# Shaping a helical minibinder against a SPOR domain-containing protein

Our target was a SPOR domain-containing protein from Cyanobacteriota, possibly just one domain of it. The site spread across several strands, neighboring loops and a little helix, mixing aromatic and aliphatic surface with hydroxyl groups and positive charges.

Here is the target: MVTRSSSQISLASSSSQSPTSPMEPTPIFSQKLVDRCHILLPDTPKPTSAIYYEGQYYAYVKFFPTVETARQKAALLTQRGNSVLLTRVPKGLVLWVYEPDAQPVSGSVSK

And here is the starting binder, 66 residues long: MTEEEVREIFEAFSPEHADEFVKEYKEARKKGIKAAEKLFDKNKKRFGGQFDDIFEFMKKEVKKES

A model of the two together, with the target as the first chain:
């Protein structure tokens, strides 16, 4: 057994519990109803696309052409402890992840 | 894909450039599928790869319509 052991557990957080409660589905909003903006994230030198919702910033993750795949990815991220949103655009959904460390770019919030 | 659909998708990630992109898309669609593909590839580079999935999706949609 290799026992620098305590430091080896850096990624095992998602398997600790198996709740059987039903998971609430990720909310889906019309893209037209959210405020679009740019944010700076740690270790990213360029602003990234985000939405501003209820006082919080959510960064772009991915576009999905089907609701089923979008909901599957959203559920995975939620199980990993993230807060996520989906927005509806023509022919698909966009997934956004809550970024607590986001710094908004001055003057970048758009309708 | 209609111009309105393209505008709405582009506005989700870059509303400040949506009018320019829609104008370019309209002209590219008149020229044909290869011009539209070049436009999408140009914009993939413009955004540093962050939206490659959206531009690849739009390329697929244009190919279905041709």
């Amino acid at each position: 057994m290799v026992t620098r052991s305590s430091s080896q557990i850096s990624l095992a957080s998602s398997s600790s519990q198996s709740p059987t409660s039903p998971m609430e589905p990720t909310p889906i909003f019309s893209q037209k109803l959210v405020d679009r903006c740019h944010i700076l994230l740690p270790d990213t030198p360029k602003p990234t696309s985000a939405i501003y919702y209820e006082g919080q910033y959510y960064a772009y993750v991915k576009f999905f052409p089907t609701v089923e795949t979008a909901r599957q990815k959203a559920a995975l991220l939620t199980q990993r402890g993230n807060s996520v949103l989906l927005t509806r655009v023509p022919k698909g959904l966009v997934l956004w992840v809550y970024e607590p460390d986001a710094q908004p770019v001055s003057g970048s919030v758009s309708k | 894909m209609t111009e309105e659909e393209v505008r709405e998708i582009f506005e989700a990630f870059s509303p400040e450039h949506a009018d320019e992109f829609v104008k370019e898309y309209k002209e590219a669609r008149k020229k044909g599928i290869k011009a539209a593909e070049k436009l999408f590839d140009k914009n993939k580079k413009r955004f540093g790869g962050q939206f490659d999935d959206i531009f690849e999706f739009m390329k697929k949609e244009v190919k279905k319509e041709s």

On binder helix 1, E5, E8 and I9 gathered around target P90. On helix 4, F51, D53, I54 and F57 ran along target S49, Y60, F63 and P65, while E61 reached target K91. From helix 2, P15 and E16 met target R36.

All structures and outcomes here were computed, so they describe how good an interface looked in prediction, with no experiment behind them. Each design added substitutions to the best sequence so far, which we'll call the parent.

## E8F/E11Q

We begin on helix 1, where E8 rested against target P90 and E11 grazed target R36. They became phenylalanine and glutamine. Computed binding went down, and the parent stayed.

F8 lay against target K32 and P90, and Q11 met R36 with a backbone hydrogen bond, while binder I54 lost target Y60. Removing negative charges beside a lysine and an arginine may have cost more than the new packing returned.

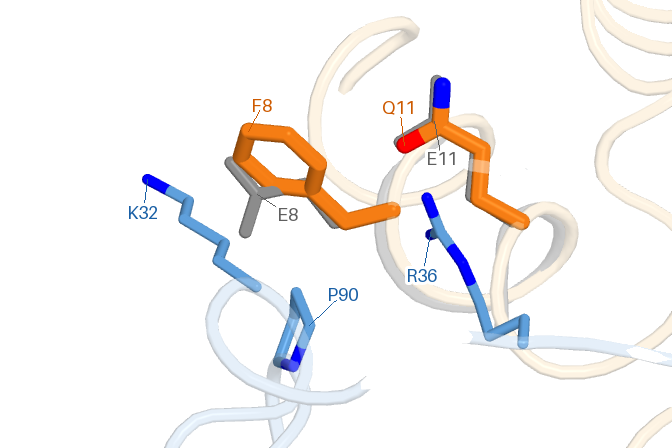
E8F/E11Q is shown near target K32, R36 and P90, with old side chains in gray, new ones in orange and target residues in blue. Only one of the repeated predictions is pictured each time, with dashes for its possible hydrogen bonds; the text follows the consensus of the predictions, so the two can differ.

## D53Y

Over on helix 4, tyrosine replaced D53, which hydrogen-bonded to target Y60 and the backbone of F63. This design came out far behind in the prediction and was dropped.

The model could not place the binder reliably, so we have no new contacts to inspect. Plausibly, a bulky ring could not stand in for a small carboxylate tucked against the target's backbone.

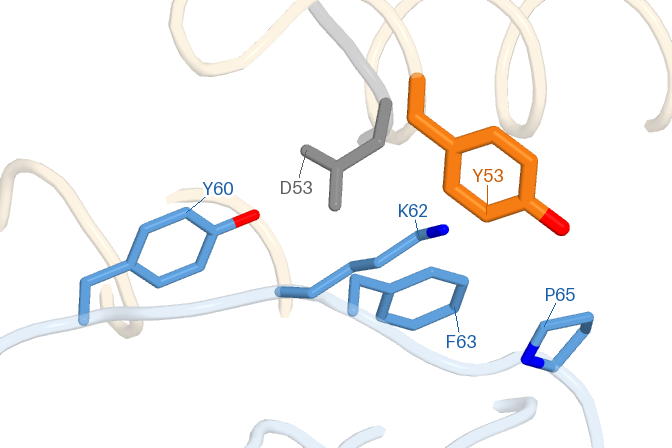
D53Y is shown with target Y60, K62, F63 and P65.

## F57V

One turn along, F57 spanned target F63, P65 and K91, and here it became valine. By the model, the result was less likely to bind, so phenylalanine stayed.

V57 reached only F63, and binder I54 came away from target Y60. A short, branched side chain was probably too small to cover the patch.

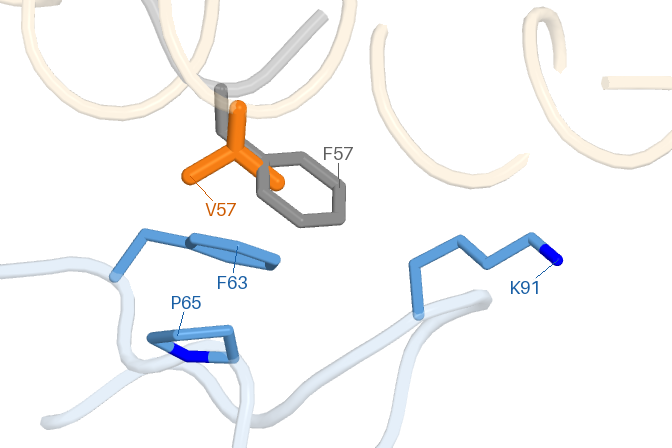
F57V appears beside target F63, P65 and K91.

## F13I

Binder F13, at the end of helix 1, made a backbone hydrogen bond to target S49. With isoleucine in its place, computed binding went up, and this design became the parent.

Yet I13 only brushed target H38 and S49, so its contacts don't explain the gain. Perhaps a smaller, aliphatic side chain let the helix end settle more comfortably.

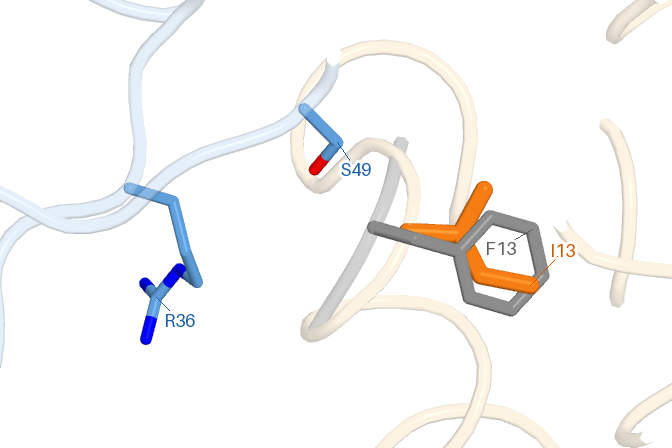
F13I is shown with target R36 and S49.

## E16M/E61D

In this parent, E16 skimmed target H38, while E61 lay against target K91 and formed a salt bridge with it. Methionine went in at 16 and aspartate at 61. The pair came out behind in the prediction and was not kept.

M16 found no lasting partner, and D61 hardly reached K91. Aspartate keeps the charge but is a carbon shorter, which could explain the lost salt bridge, though methionine may have shared in the cost.

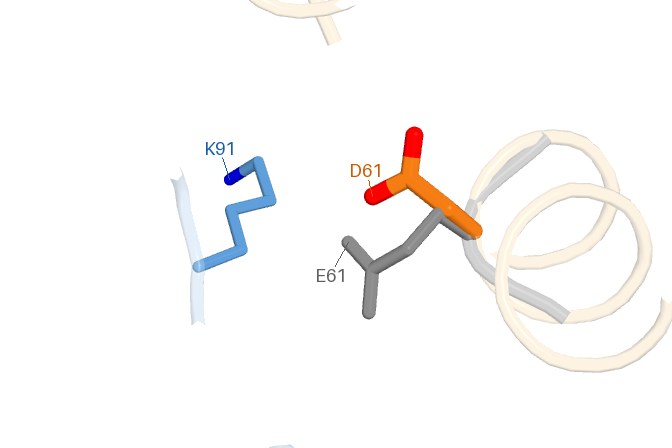
E61D is drawn next to target K91.

## D53E/F57Y

This design put glutamate at D53, the hydrogen-bonding partner of target Y60 and the F63 backbone, and tyrosine at F57, which covered target F63, P65 and K91. Computed binding fell sharply, and the parent stood.

No dependable arrangement of the complex emerged. Both substitutions look conservative, but an extra carbon can misalign a carboxylate, and an added hydroxyl needs room and a partner. This design alone could not separate those effects.

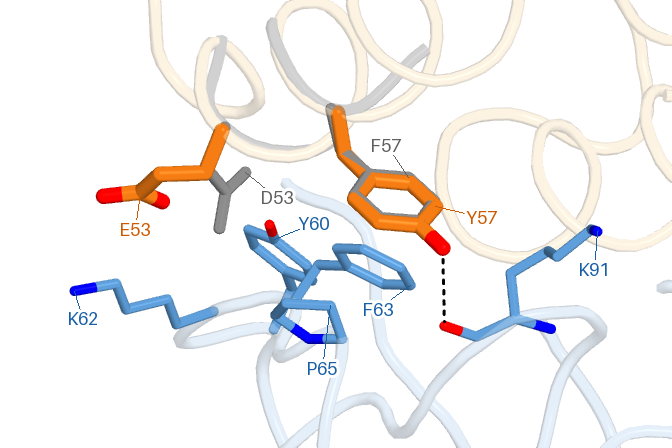
D53E/F57Y is shown among target Y60, K62, F63, P65 and K91.

## E8V/I9A

Back on helix 1, E8 now touched target K32 and P90, and I9 sat on V89 and P90. Changing them to valine and alanine made the binder much less likely to bind, by the model, and neither was retained.

Again the binder's placement was uncertain. The pair removed both a charge near K32 and hydrophobic bulk over V89 and P90, and either loss might have loosened this helix.

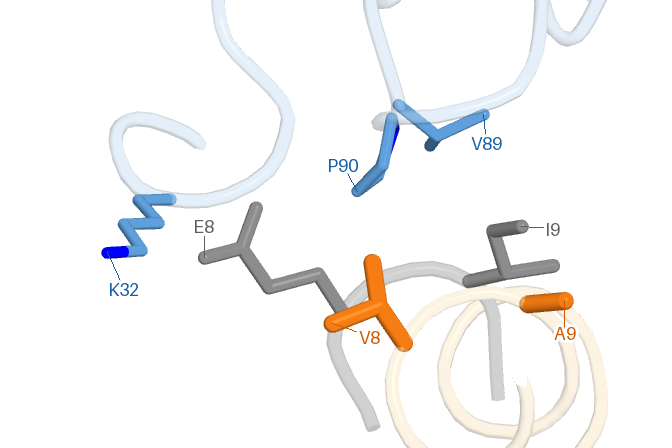
E8V/I9A appears with target K32, V89 and P90.

## I54A

What about binder I54, which leaned on target Y60 and F63? Trimming it to alanine left computed binding about the same, and the parent kept isoleucine.

A54 still touched F63, but its surroundings rearranged. Binder D53 exchanged its hydrogen bonds for a salt bridge with target K62, binder Q50 settled on target Y60, and binder I9 lost target P90. Those gains and losses may have roughly cancelled.

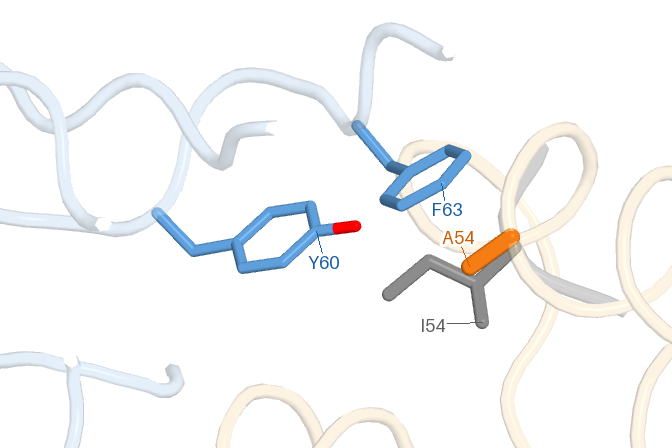
I54A is shown against target Y60 and F63.

## Q50A/F57Y

Alanine replaced Q50, which lightly touched target T48 and Y60, and tyrosine replaced F57 over target F63, P65 and K91. The prediction put this design far behind, and it was discarded.

A50 just grazed Y60. Y57 kept the old ring's partners, but binder M1 and E61 both stopped packing against target K91. The hydroxyl may have disturbed that cluster, although losing the glutamine could also have mattered.

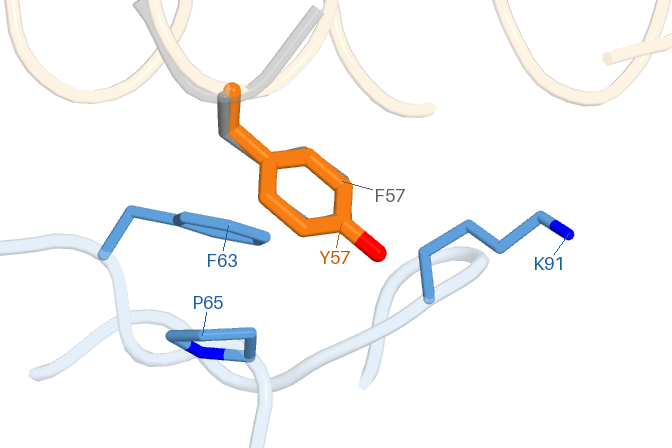
F57Y is drawn with target F63, P65 and K91.

## I13Y

Next, binder I13, in faint contact with target H38 and S49, became tyrosine. Computed binding went down a long way, so isoleucine remained.

Y13 made a backbone hydrogen bond to S49, as phenylalanine had, while binder I9 lost target V89. Both aromatic residues had now trailed isoleucine, suggesting that a large ring here interfered with how helix 1 sat.

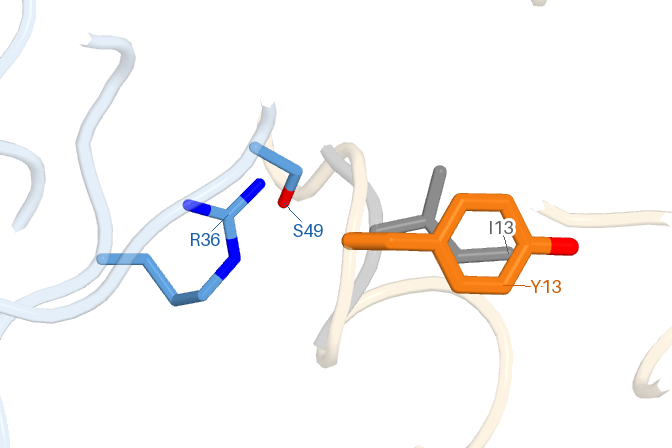
I13Y appears near target R36 and S49.

## I13F/Q50M

Here I13 returned to phenylalanine and Q50 became methionine. Both old residues made only glancing contacts, the first with target H38 and S49, the second with T48 and Y60. The model judged the design less likely to bind, and the parent held.

F13 made a backbone hydrogen bond to target R36 and lay on V89 and V94, while M50 lay on S49 and Y60. The whole binder shifted: its E5 and I9 gained target K91 but lost P90 and V89, respectively, and its M1 lost K91. The new packing apparently came at the expense of a better overall fit.

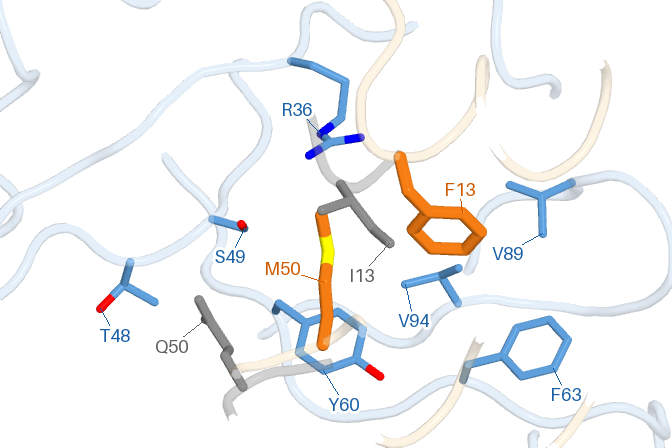
I13F/Q50M is shown with target R36, T48, S49, Y60, F63, V89 and V94.

## Q50H/F51L

Histidine replaced Q50, at the fringe of target T48 and Y60, and leucine replaced F51, which rested on target S49 and Y60. This design came out behind in the prediction and was set aside.

H50 hydrogen-bonded to T48 and the S49 backbone and pressed against Y60. However, L51 kept only Y60, binder I54 lost that tyrosine, and binder E11 lost a backbone hydrogen bond to target R36. Possibly the gains at 50 could not make up for removing the ring at 51.

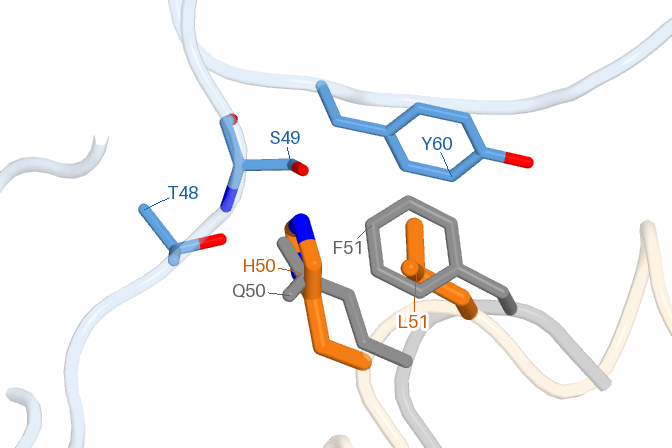
Q50H/F51L appears alongside target T48, S49 and Y60.

## P15A/H17E

Now to helix 2, where P15 leaned on target R36 and H17 had no consistent partner on the target. They became alanine and glutamate. The design was more likely to bind, by the model, and both substitutions passed into a new parent.

A15 only skimmed target R36 and S110, and E17 still had no steady partner. The gains appeared on helix 1: E11 formed a salt bridge with target R36, and E8 and I13 made backbone hydrogen bonds to target Q31 and H38, respectively. Removing the rigid proline may have let this region adjust, though the added negative charge could also have helped.

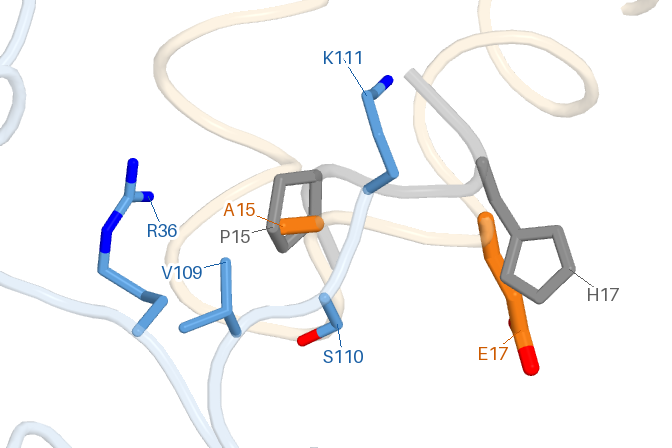
P15A/H17E is shown with target R36, V109, S110 and K111.

## F51H/S66Q

Binder F51, on target S49 and Y60, became histidine, and the terminal S66, without a stable target contact, became glutamine. Computed binding rose, and the pair was carried forward as the parent.

H51 stayed against Y60 and hydrogen-bonded to S49, although binder Q50 lost a hydrogen bond to target T48. Q66 remained unengaged. Histidine, a flat ring with polar nitrogens, seemed the likelier contributor, but it was not tested alone.

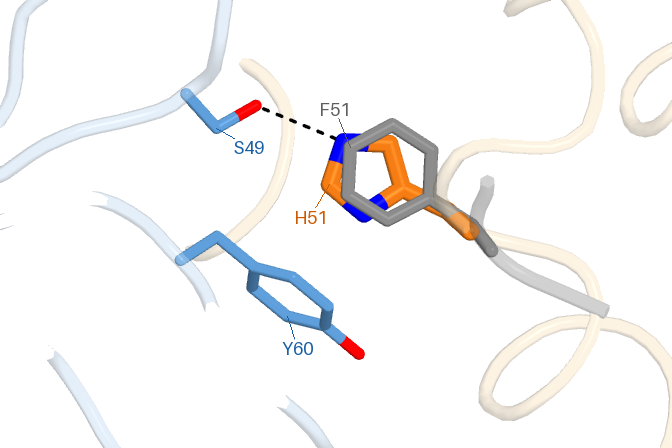
F51H is drawn beside target S49 and Y60.

## E11W/F57Y

Tryptophan replaced E11, the salt-bridge partner of target R36, and tyrosine replaced F57 on target F63, P65 and K91. In the prediction this design fell behind, leaving the parent unchanged.

W11 spread over target Q31, V34, R36, I51, T87, V89 and W96, with a backbone hydrogen bond to R36, and Y57 kept the same neighbors. But the salt bridge was gone, binder M1 lost target K91, and binder I9 lost target V89. Covering more surface was not enough, and either substitution could have been responsible.

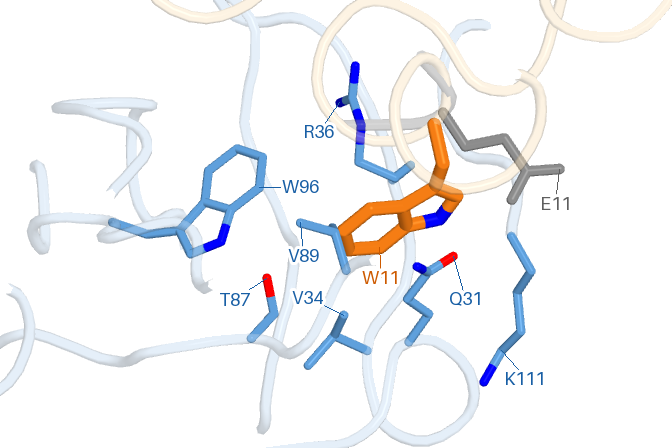
E11W is shown among target Q31, V34, R36, T87, V89 and W96.

## A15P

This design restored proline at binder A15, which just brushed target R36. Computed binding went down, and alanine stayed.

P15 rested on R36 again, and binder residues 11 to 13 gained backbone hydrogen bonds to it. Meanwhile binder E8, I9 and A12 lost their respective contacts with target Q31, V89 and W96. Because this substitution came alone, it supported a real role for alanine, perhaps in keeping helix 1 seated along its length.

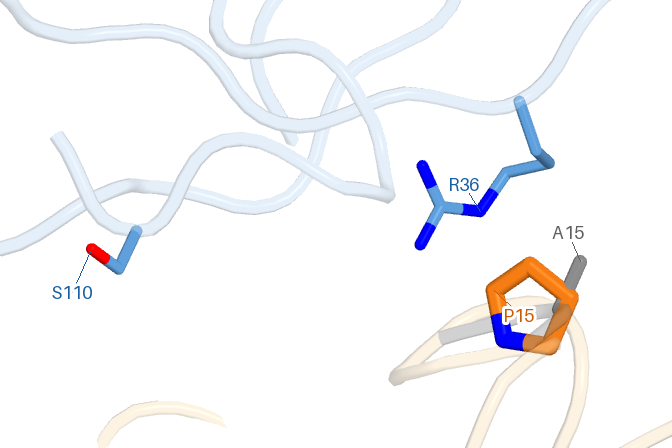
A15P appears with target R36 and S110.

## S14M/A15P

Methionine replaced S14, a binder loop residue grazing target H38, while proline replaced A15 at the edge of target R36. By the model, this design was less likely to bind, and it was not adopted.

M14 scarcely touched R36 and H38, while P15 lay against R36. Despite some gains elsewhere, binder E8 and I13 lost their backbone hydrogen bonds to target Q31 and H38, and binder A12 left target W96. That resembled proline alone, suggesting that methionine offered no rescue.

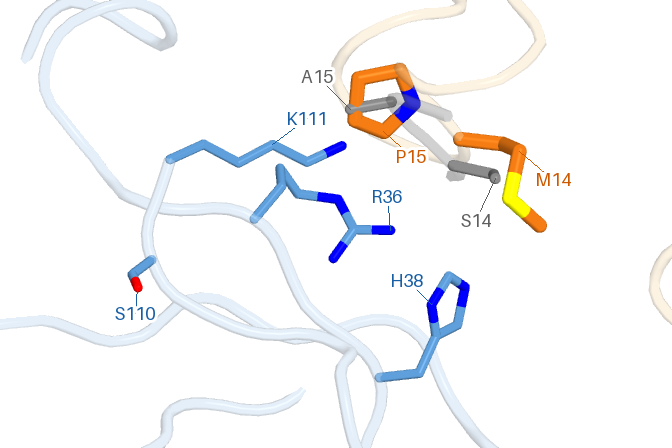
S14M/A15P is shown near target R36, H38, S110 and K111.

## F13I/P15A/H17E/F51H/S66Q together

The best design overall was the parent established by F51H/S66Q, which also carried F13I and P15A/H17E. It came out far ahead of the start in the prediction, with a confidently modelled interface.

Its sequence was: MTEEEVREIFEAISAEEADEFVKEYKEARKKGIKAAEKLFDKNKKRFGGQHDDIFEFMKKEVKKEQ

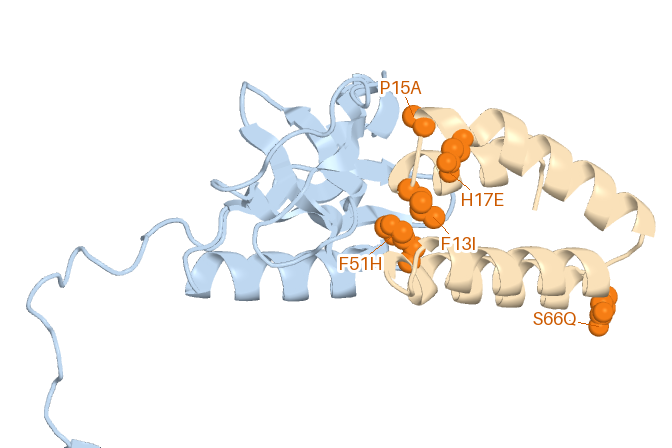
The whole complex shows the target in pale blue and the binder in pale orange, with the F13I/P15A/H17E/F51H/S66Q side chains as orange spheres.

## What this target wants from a binder

On binder helix 4, the predictions favored histidine at 51 to meet target S49 and Y60, a short aspartate at 53 for target Y60 and the F63 backbone, and phenylalanine at 57 across target F63, P65 and K91. Glutamate at 61 had the reach to pair with K91, while position 54 tolerated a smaller side chain.

On helix 1, they favored hydrophobic bulk at 9 over target V89 and P90, and glutamates at 8 and 11 facing target K32 and R36, though these were only changed in paired substitutions. Single substitutions supported isoleucine at 13 and, just beyond that helix, alanine at 15.

The predictions argued against aromatic rings at binder position 13, proline at 15, larger residues at 53 and valine at 57. Tyrosine at 57 appeared only in designs that fell behind, always with another substitution. Above all, they favored keeping both helices seated, since extra contacts at one position often failed to raise computed binding when contacts elsewhere gave way.